# A helical minibinder against a strand tyrosine of a DUF3426 protein

A tyrosine sat in the middle of this site, on a strand it shared with a valine and a glutamine, with a lysine and a histidine-bearing loop nearby. The target was a DUF3426 domain-containing protein from Acinetobacter lwoffii, and the binder was a 68-residue minibinder that met it through helices 2 and 3.

Target sequence: MVYVALQVLLCPVTPQLNIDLQKINELAYLNVNNLSKSHAKITEVIVLDDKNNQLMKKDFVQYILSGNKIKFELGELKENGDLKLKIKVEDHEGYLEFPVKA

Starting binder: MSNHYRRAFLRFISDALAEGRRGFRHDPYMFAIVQRMAADMRRMIRRGASVAATENFQQQIRDVLDLA

Co-folded model of the target and the binder:
């Protein structure tokens, strides 16, 4: 039987993030809780409305250690309806997507 | 950023690695995190990130070091 060690080494660990968006006086904050056993490195956040119009995009580098929760400011956000977050995490292809209910 | 800010940030990185090596002497995973953050910060400086963005990341490194 020929099996490749890559099958064992390619067992992906998808980050488990609990994310919500909080607004205080039209300033948006992102609350992120890393439920994974490994750190997460967030490099981009995009906020979209329910029609997929981009309302905001932030590029940064934010480490969140295992079991840690962090809150960081996104900026002014006037939209009050349902939203969608697209979040880029290093070592994960594409965006993680999170609905945000008004 | 000016050369003055760049030199100060690079000195911080050197000091952070020395502090992390001592503080996480018995926690190689955490020291590896400090090393990765140091590399990221060097990359930010090389690519001309704003002073504000670089100071924010400097605080992230400080917060990690304070866990030691």
């Amino acid at each position: 039987m020929v099996y490749v060690a890559l099958q064992v080494l390619l067992c992906p660990v998808t980050p488990q993030l609990n994310i919500d968006l909080q607004k205080i006086n039209e300033l948006a904050y992102l609350n992120v809780n890393n439920l994974s056993k490994s750190h997460a490195k967030i490099t981009e956040v995009i906020v979209l409305d329910d029609k997929n119009n981009q309302l905001m995009k932030k590029d940064f580098v934010q480490y969140i250690l295992s079991g840690n929760k962090i809150k960081f400011e996104l900026g002014e956000l006037k939209e009050n309806g349902d939203l969608k977050l697209k979040i880029k995490v290093e070592d994960h292809e594409g965006y993680l997507e999170f609905p945000v209910k008004a | 950023m000016s050369n003055h800010y760049r030199r100060a940030f690079l000195r911080f990185i050197s000091d952070a690695l020395a502090e992390g090596r001592r503080g996480f002497r018995h926690d190689p995973y955490m020291f590896a995190i400090v090393q990765r953050m140091a590399a990221d910060m060097r990359r930010m400086i090389r690519r001309g990130a704003s002073v504000a963005a670089t100071e924010n990341f400097q605080q992230q490194i400080r917060d990690v070091l304070d866990l030691a």

Every structure and binding outcome here was computed, and none was measured in an experiment. A script chose each swap and applied it to the best design so far, called the template.

## The face of helix 2

The first trial was I33S, at a binder isoleucine that rested against the target's His39 and Leu65. The prediction was that, if the binder took on this swap, its engagement with the target would be severely impaired. No reliable pose emerged. Serine was probably too small and polar to cover those loop residues.

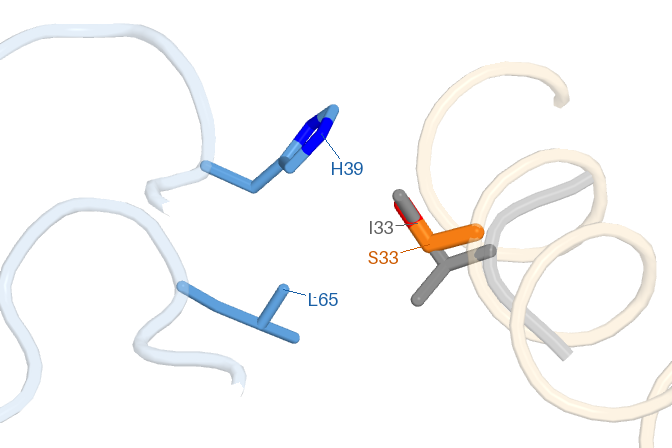
I33S beside target His39 and Leu65, with the old side chain in gray, the new one in orange and target residues in blue. The close-ups each come from a single predicted structure, whose polar contacts are dashed; only those that persist from model to model count as bonds in the text.

M37I replaced a binder methionine that lay against the target's Tyr63. Of the two designs, the template was by far the better predicted binder. Isoleucine still reached the ring, but binder Phe57 lost touch with it, and binder Gln60 lost its hydrogen bond to target Gln62. A side chain branched near the backbone may have fitted less well than flexible methionine, unsettling helix 3.

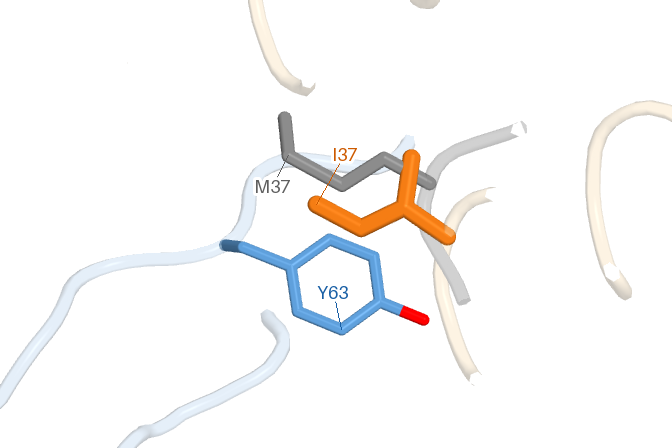
M37I beside target Tyr63.

D40Q altered a binder aspartate that formed a salt bridge with target Lys41 and both touched and hydrogen-bonded to Tyr63. The prediction flagged a possible loss of affinity. Glutamine hydrogen-bonded to Lys41 and leaned on Val61, but left Tyr63. Losing the charge and the tyrosine bond could both have mattered.

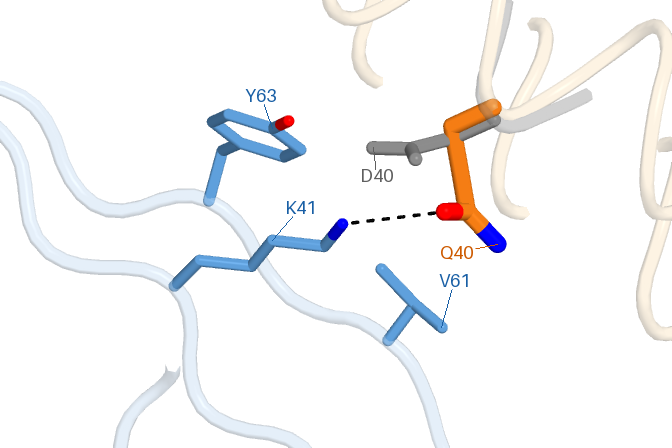
D40Q with target Lys41, Val61 and Tyr63.

R36S changed a binder arginine that only grazed the target's His39 and Tyr63. When introduced, it improved predicted binding, and the variant became the template. Ser36 hydrogen-bonded to Tyr63, including through the backbone, and binder Tyr29 settled against His39. Removing a long side chain plausibly let the helix sit more snugly.

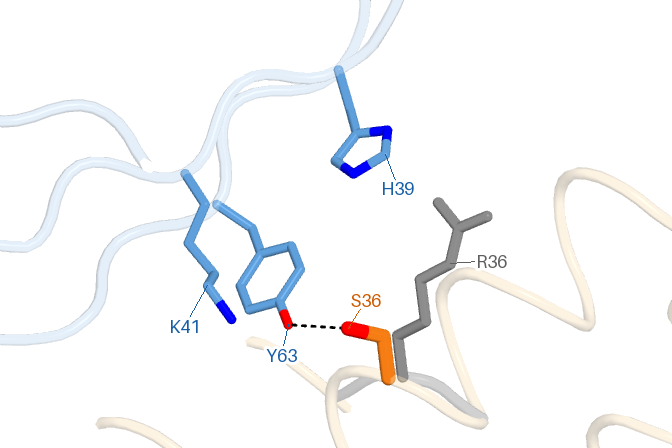
R36S with target His39, Lys41 and Tyr63.

## From helix 3 back to the tyrosine

A52P was a helix 3 swap at an alanine with no lasting hold on the target. Relative to the template, it gave an equivalent predicted binder and was not kept. Proline made no steady contact either. It can disrupt helices, but this position apparently tolerated it.

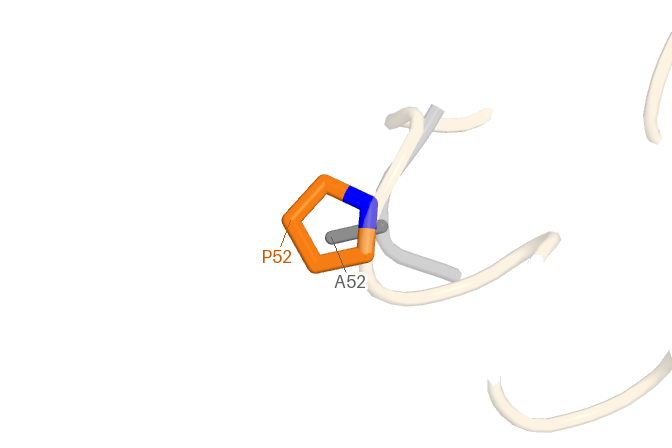
A52P, with no target residue near enough to draw.

S36D replaced the binder serine that hydrogen-bonded to target Tyr63. The computed consequence for complex formation was essentially no difference, so serine stayed. Aspartate only brushed the tyrosine. This suggested that the earlier gain owed more to replacing arginine with something short than to serine's hydrogen bonds.

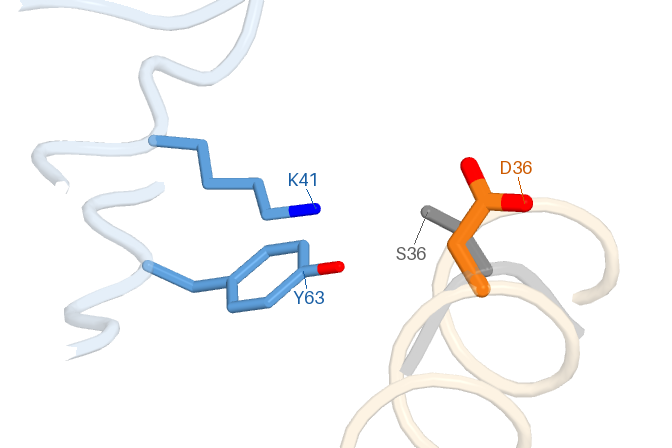
S36D with target Lys41 and Tyr63.

M37R returned to the binder methionine lying against target Tyr63. With this swap, engagement was expected to be badly impaired. The complex could not be modelled with confidence. Arginine is long and flexible like methionine, but it probably forced a charge into a nonpolar contact, not far from the target's positive Lys41.

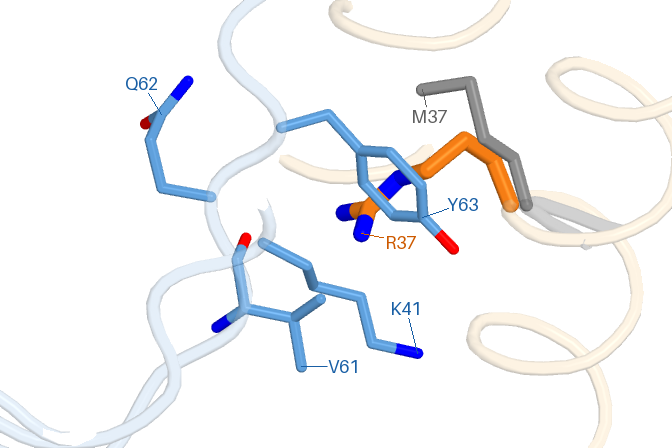
M37R laid onto the earlier design's pose, with target Lys41, Val61, Gln62 and Tyr63.

## The histidine loop and the neighboring strands

Y29D exchanged a binder tyrosine that rested on target His39 and hydrogen-bonded to it, backbone included. Between template and variant, neither was the better predicted binder, and the template stood. Aspartate made no steady target contact, so the tyrosine's interactions seemed to count for less than their appearance suggested.

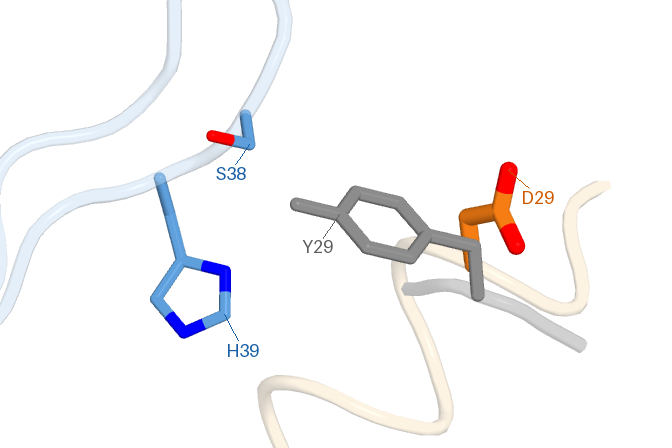
Y29D near target Ser38 and His39.

D40N swapped the binder aspartate linking target Lys41 and Tyr63 for its neutral counterpart. The prediction flagged a large drop in affinity. Asparagine touched only Val61, and binder Tyr29 no longer rested on His39. Since the two side chains are nearly the same size, charge and hydrogen-bonding pattern were the likely difference.

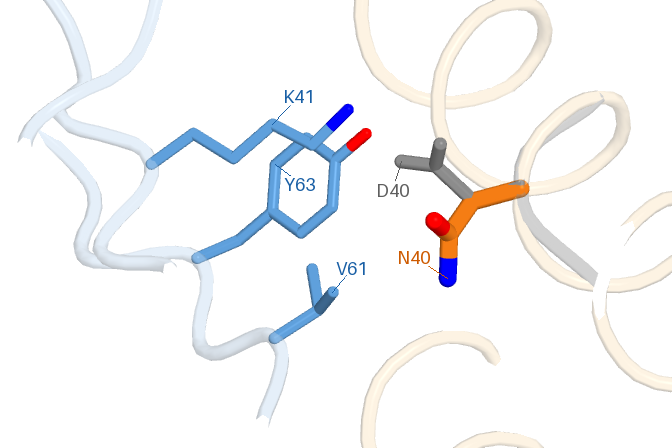
D40N with target Lys41, Val61 and Tyr63, the old binder laid onto the new pose.

F57E changed the helix 3 phenylalanine that covered the target's Val61 and Tyr63. Once introduced, it sharply impaired predicted binding. Glutamate made only glancing contact with Val61. A carboxylate is costly to strip of water, and this hydrophobic patch probably offered little in return.

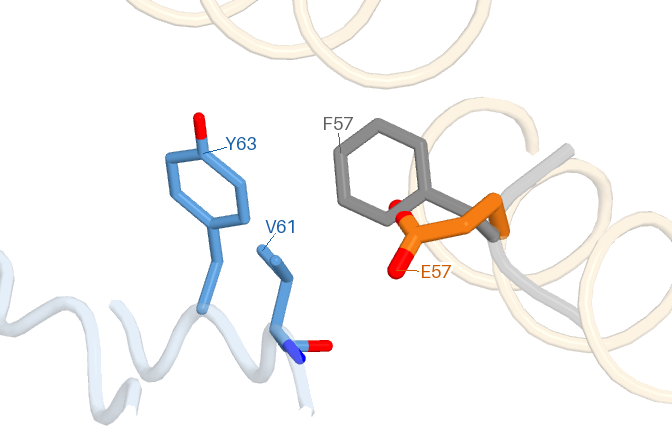
F57E with target Val61 and Tyr63.

D40V put valine in place of the binder aspartate bonded to target Lys41 and Tyr63. Compared with the template, it made a much poorer predicted binder. No dependable pose was found. Valine can form neither a salt bridge nor a side-chain hydrogen bond, which likely left both partners unsatisfied.

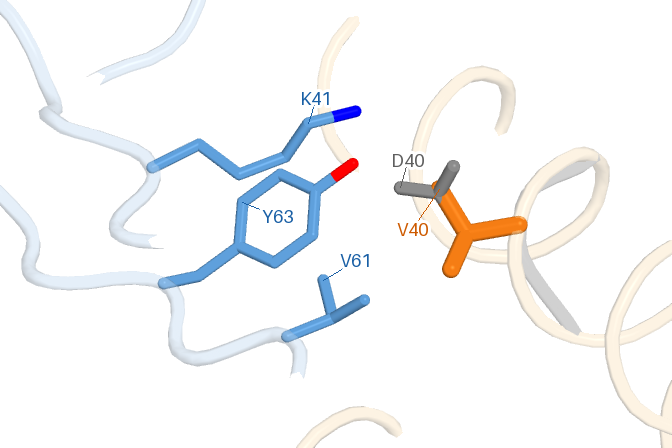
D40V laid onto the earlier design's pose, with target Lys41, Val61 and Tyr63.

Y29E revisited the binder tyrosine at target His39. Its modelled effect on complex formation was negligible, and the template was retained. Glutamate, like aspartate, found no lasting partner. The contacts did not explain why losing the tyrosine cost so little.

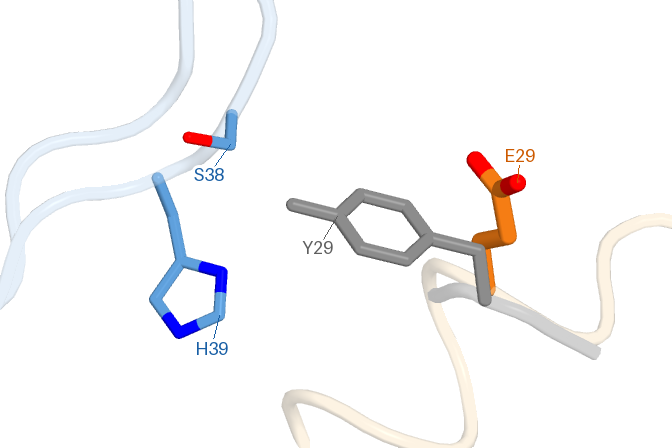
Y29E near target Ser38 and His39.

## Along the tyrosine's strand

Q60E altered a binder glutamine that hydrogen-bonded to the backbone of target Val61 and Tyr63, and also bonded to and lay against Gln62. If the binder took on this swap, its engagement was predicted to weaken. Glutamate kept only a hydrogen bond to Gln62. An amide can both donate and accept hydrogen bonds, as a strand's exposed backbone invites, whereas a carboxylate only accepts. That probably explained the loss.

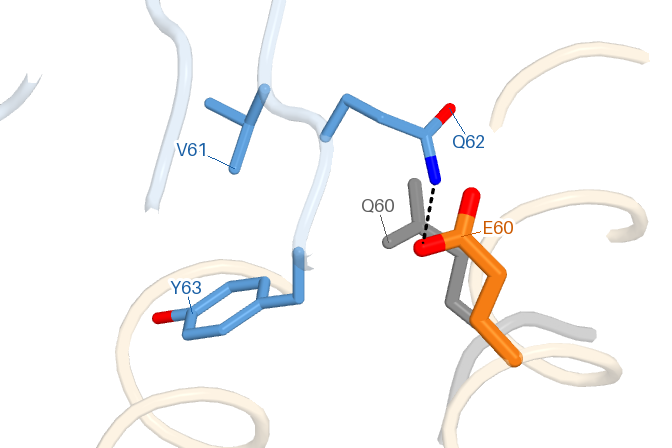
Q60E with target Val61, Gln62 and Tyr63.

D40E lengthened the binder's acidic link to target Lys41 and Tyr63. Of the pair, the template was the better predicted binder. Glutamate preserved the salt bridge and touched Val61, but gave up Tyr63. Charge alone seemed insufficient, with aspartate's shorter reach needed to serve both partners.

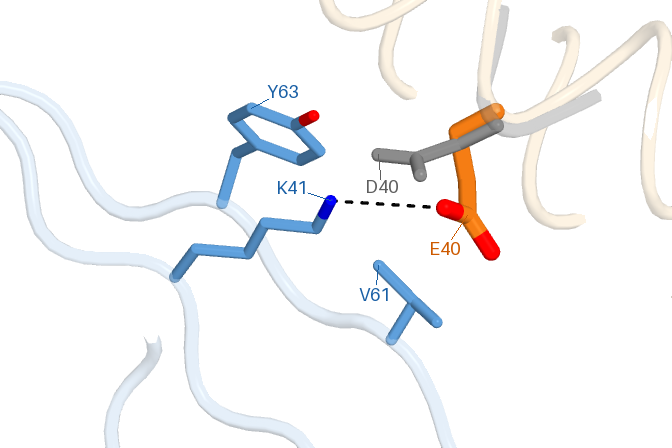
D40E with target Lys41, Val61 and Tyr63.

D40W placed a bulky ring where the binder's aspartate met target Lys41 and Tyr63. This was flagged for a steep loss of predicted affinity. Tryptophan lay against target Thr43 and Val61, and binder Ser36 came to rest on Tyr63. The added surface apparently could not replace the missing polar bonds.

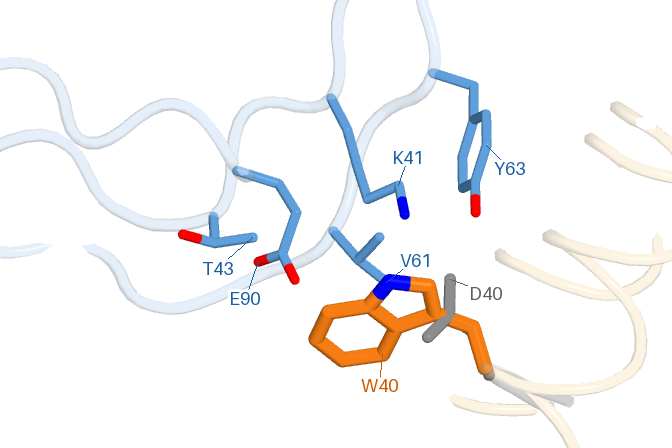
D40W with target Lys41, Thr43, Val61, Tyr63 and Glu90.

F57L traded the binder's aromatic ring over target Val61 and Tyr63 for an aliphatic side chain. In this binder it improved predicted binding, and the variant became the template. Leucine kept both partners. Elsewhere on the binder, Ser36 nestled against Tyr63, Met37 gained a backbone hydrogen bond with it, and Asp40 reached Val61. A smaller but still hydrophobic residue may have let helix 2 close in on the strand.

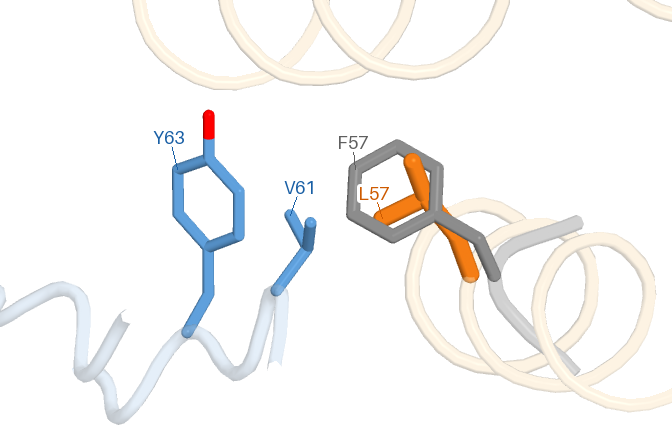
F57L with target Val61 and Tyr63.

D40V was then tried on this template, where the aspartate touched target Val61 as well as bonding to Lys41 and Tyr63. Relative to the template, it was a far poorer predicted binder. Again there was no trustworthy pose, suggesting that the new packing had not made the aspartate dispensable.

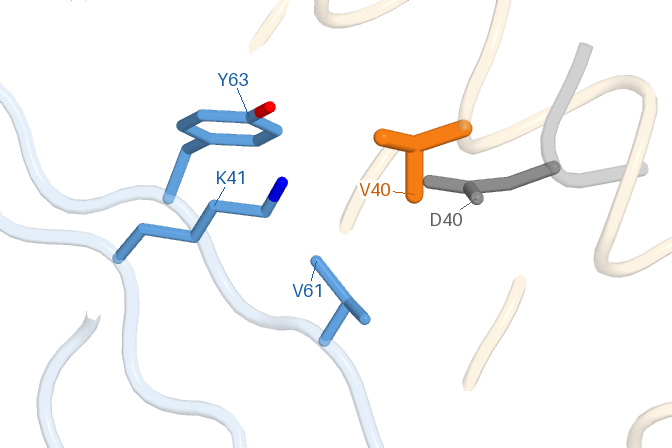
D40V with target Lys41, Val61 and Tyr63.

S36E replaced the binder serine that now both hydrogen-bonded to and leaned on target Tyr63. The computed consequence for complex formation was a loss. Glutamate stayed against Tyr63 and added a hydrogen bond to His39 and a salt bridge to Lys41. However, binder Tyr29 stopped resting on His39, and Met37 lost its backbone bond to Tyr63. Like arginine, glutamate may have been too long for the helix to seat well.

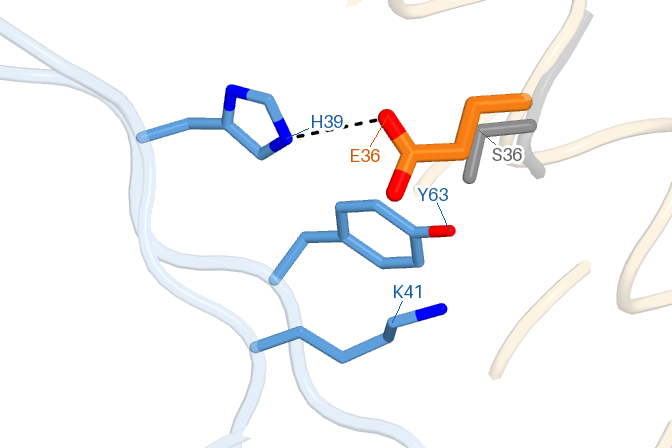
S36E with target His39, Lys41 and Tyr63.

## The assembled interface

The best design carried R36S/F57L. It was predicted to bind far better than the starting design, with a confidently modelled interface.

Final binder: MSNHYRRAFLRFISDALAEGRRGFRHDPYMFAIVQSMAADMRRMIRRGASVAATENLQQQIRDVLDLA

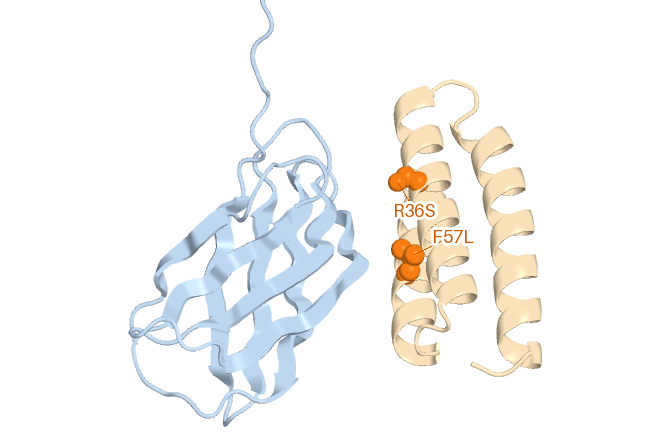
The final complex, with the target in pale blue, the binder in pale orange and side chains that differ from the start as orange spheres.

The predictions favored a binder built around the target's Tyr63, with hydrophobic side chains at three positions: isoleucine at 33 against target His39 and Leu65, methionine at 37 against Tyr63, and leucine at 57 over Val61 and Tyr63. They also favored precise polar partners. Binder Asp40 joined Lys41 to Tyr63, and no tested substitute matched it, while binder Gln60 offered an amide to the strand's backbone. Position 36 did best with a short side chain, serine or aspartate. Position 29 tolerated acids, and position 52 tolerated proline.

The predictions argued against serine at 33, charge at 37, 57 or 60, isoleucine at 37, long side chains at 36, and any change to the length or charge of Asp40, even when the replacement picked up new contacts.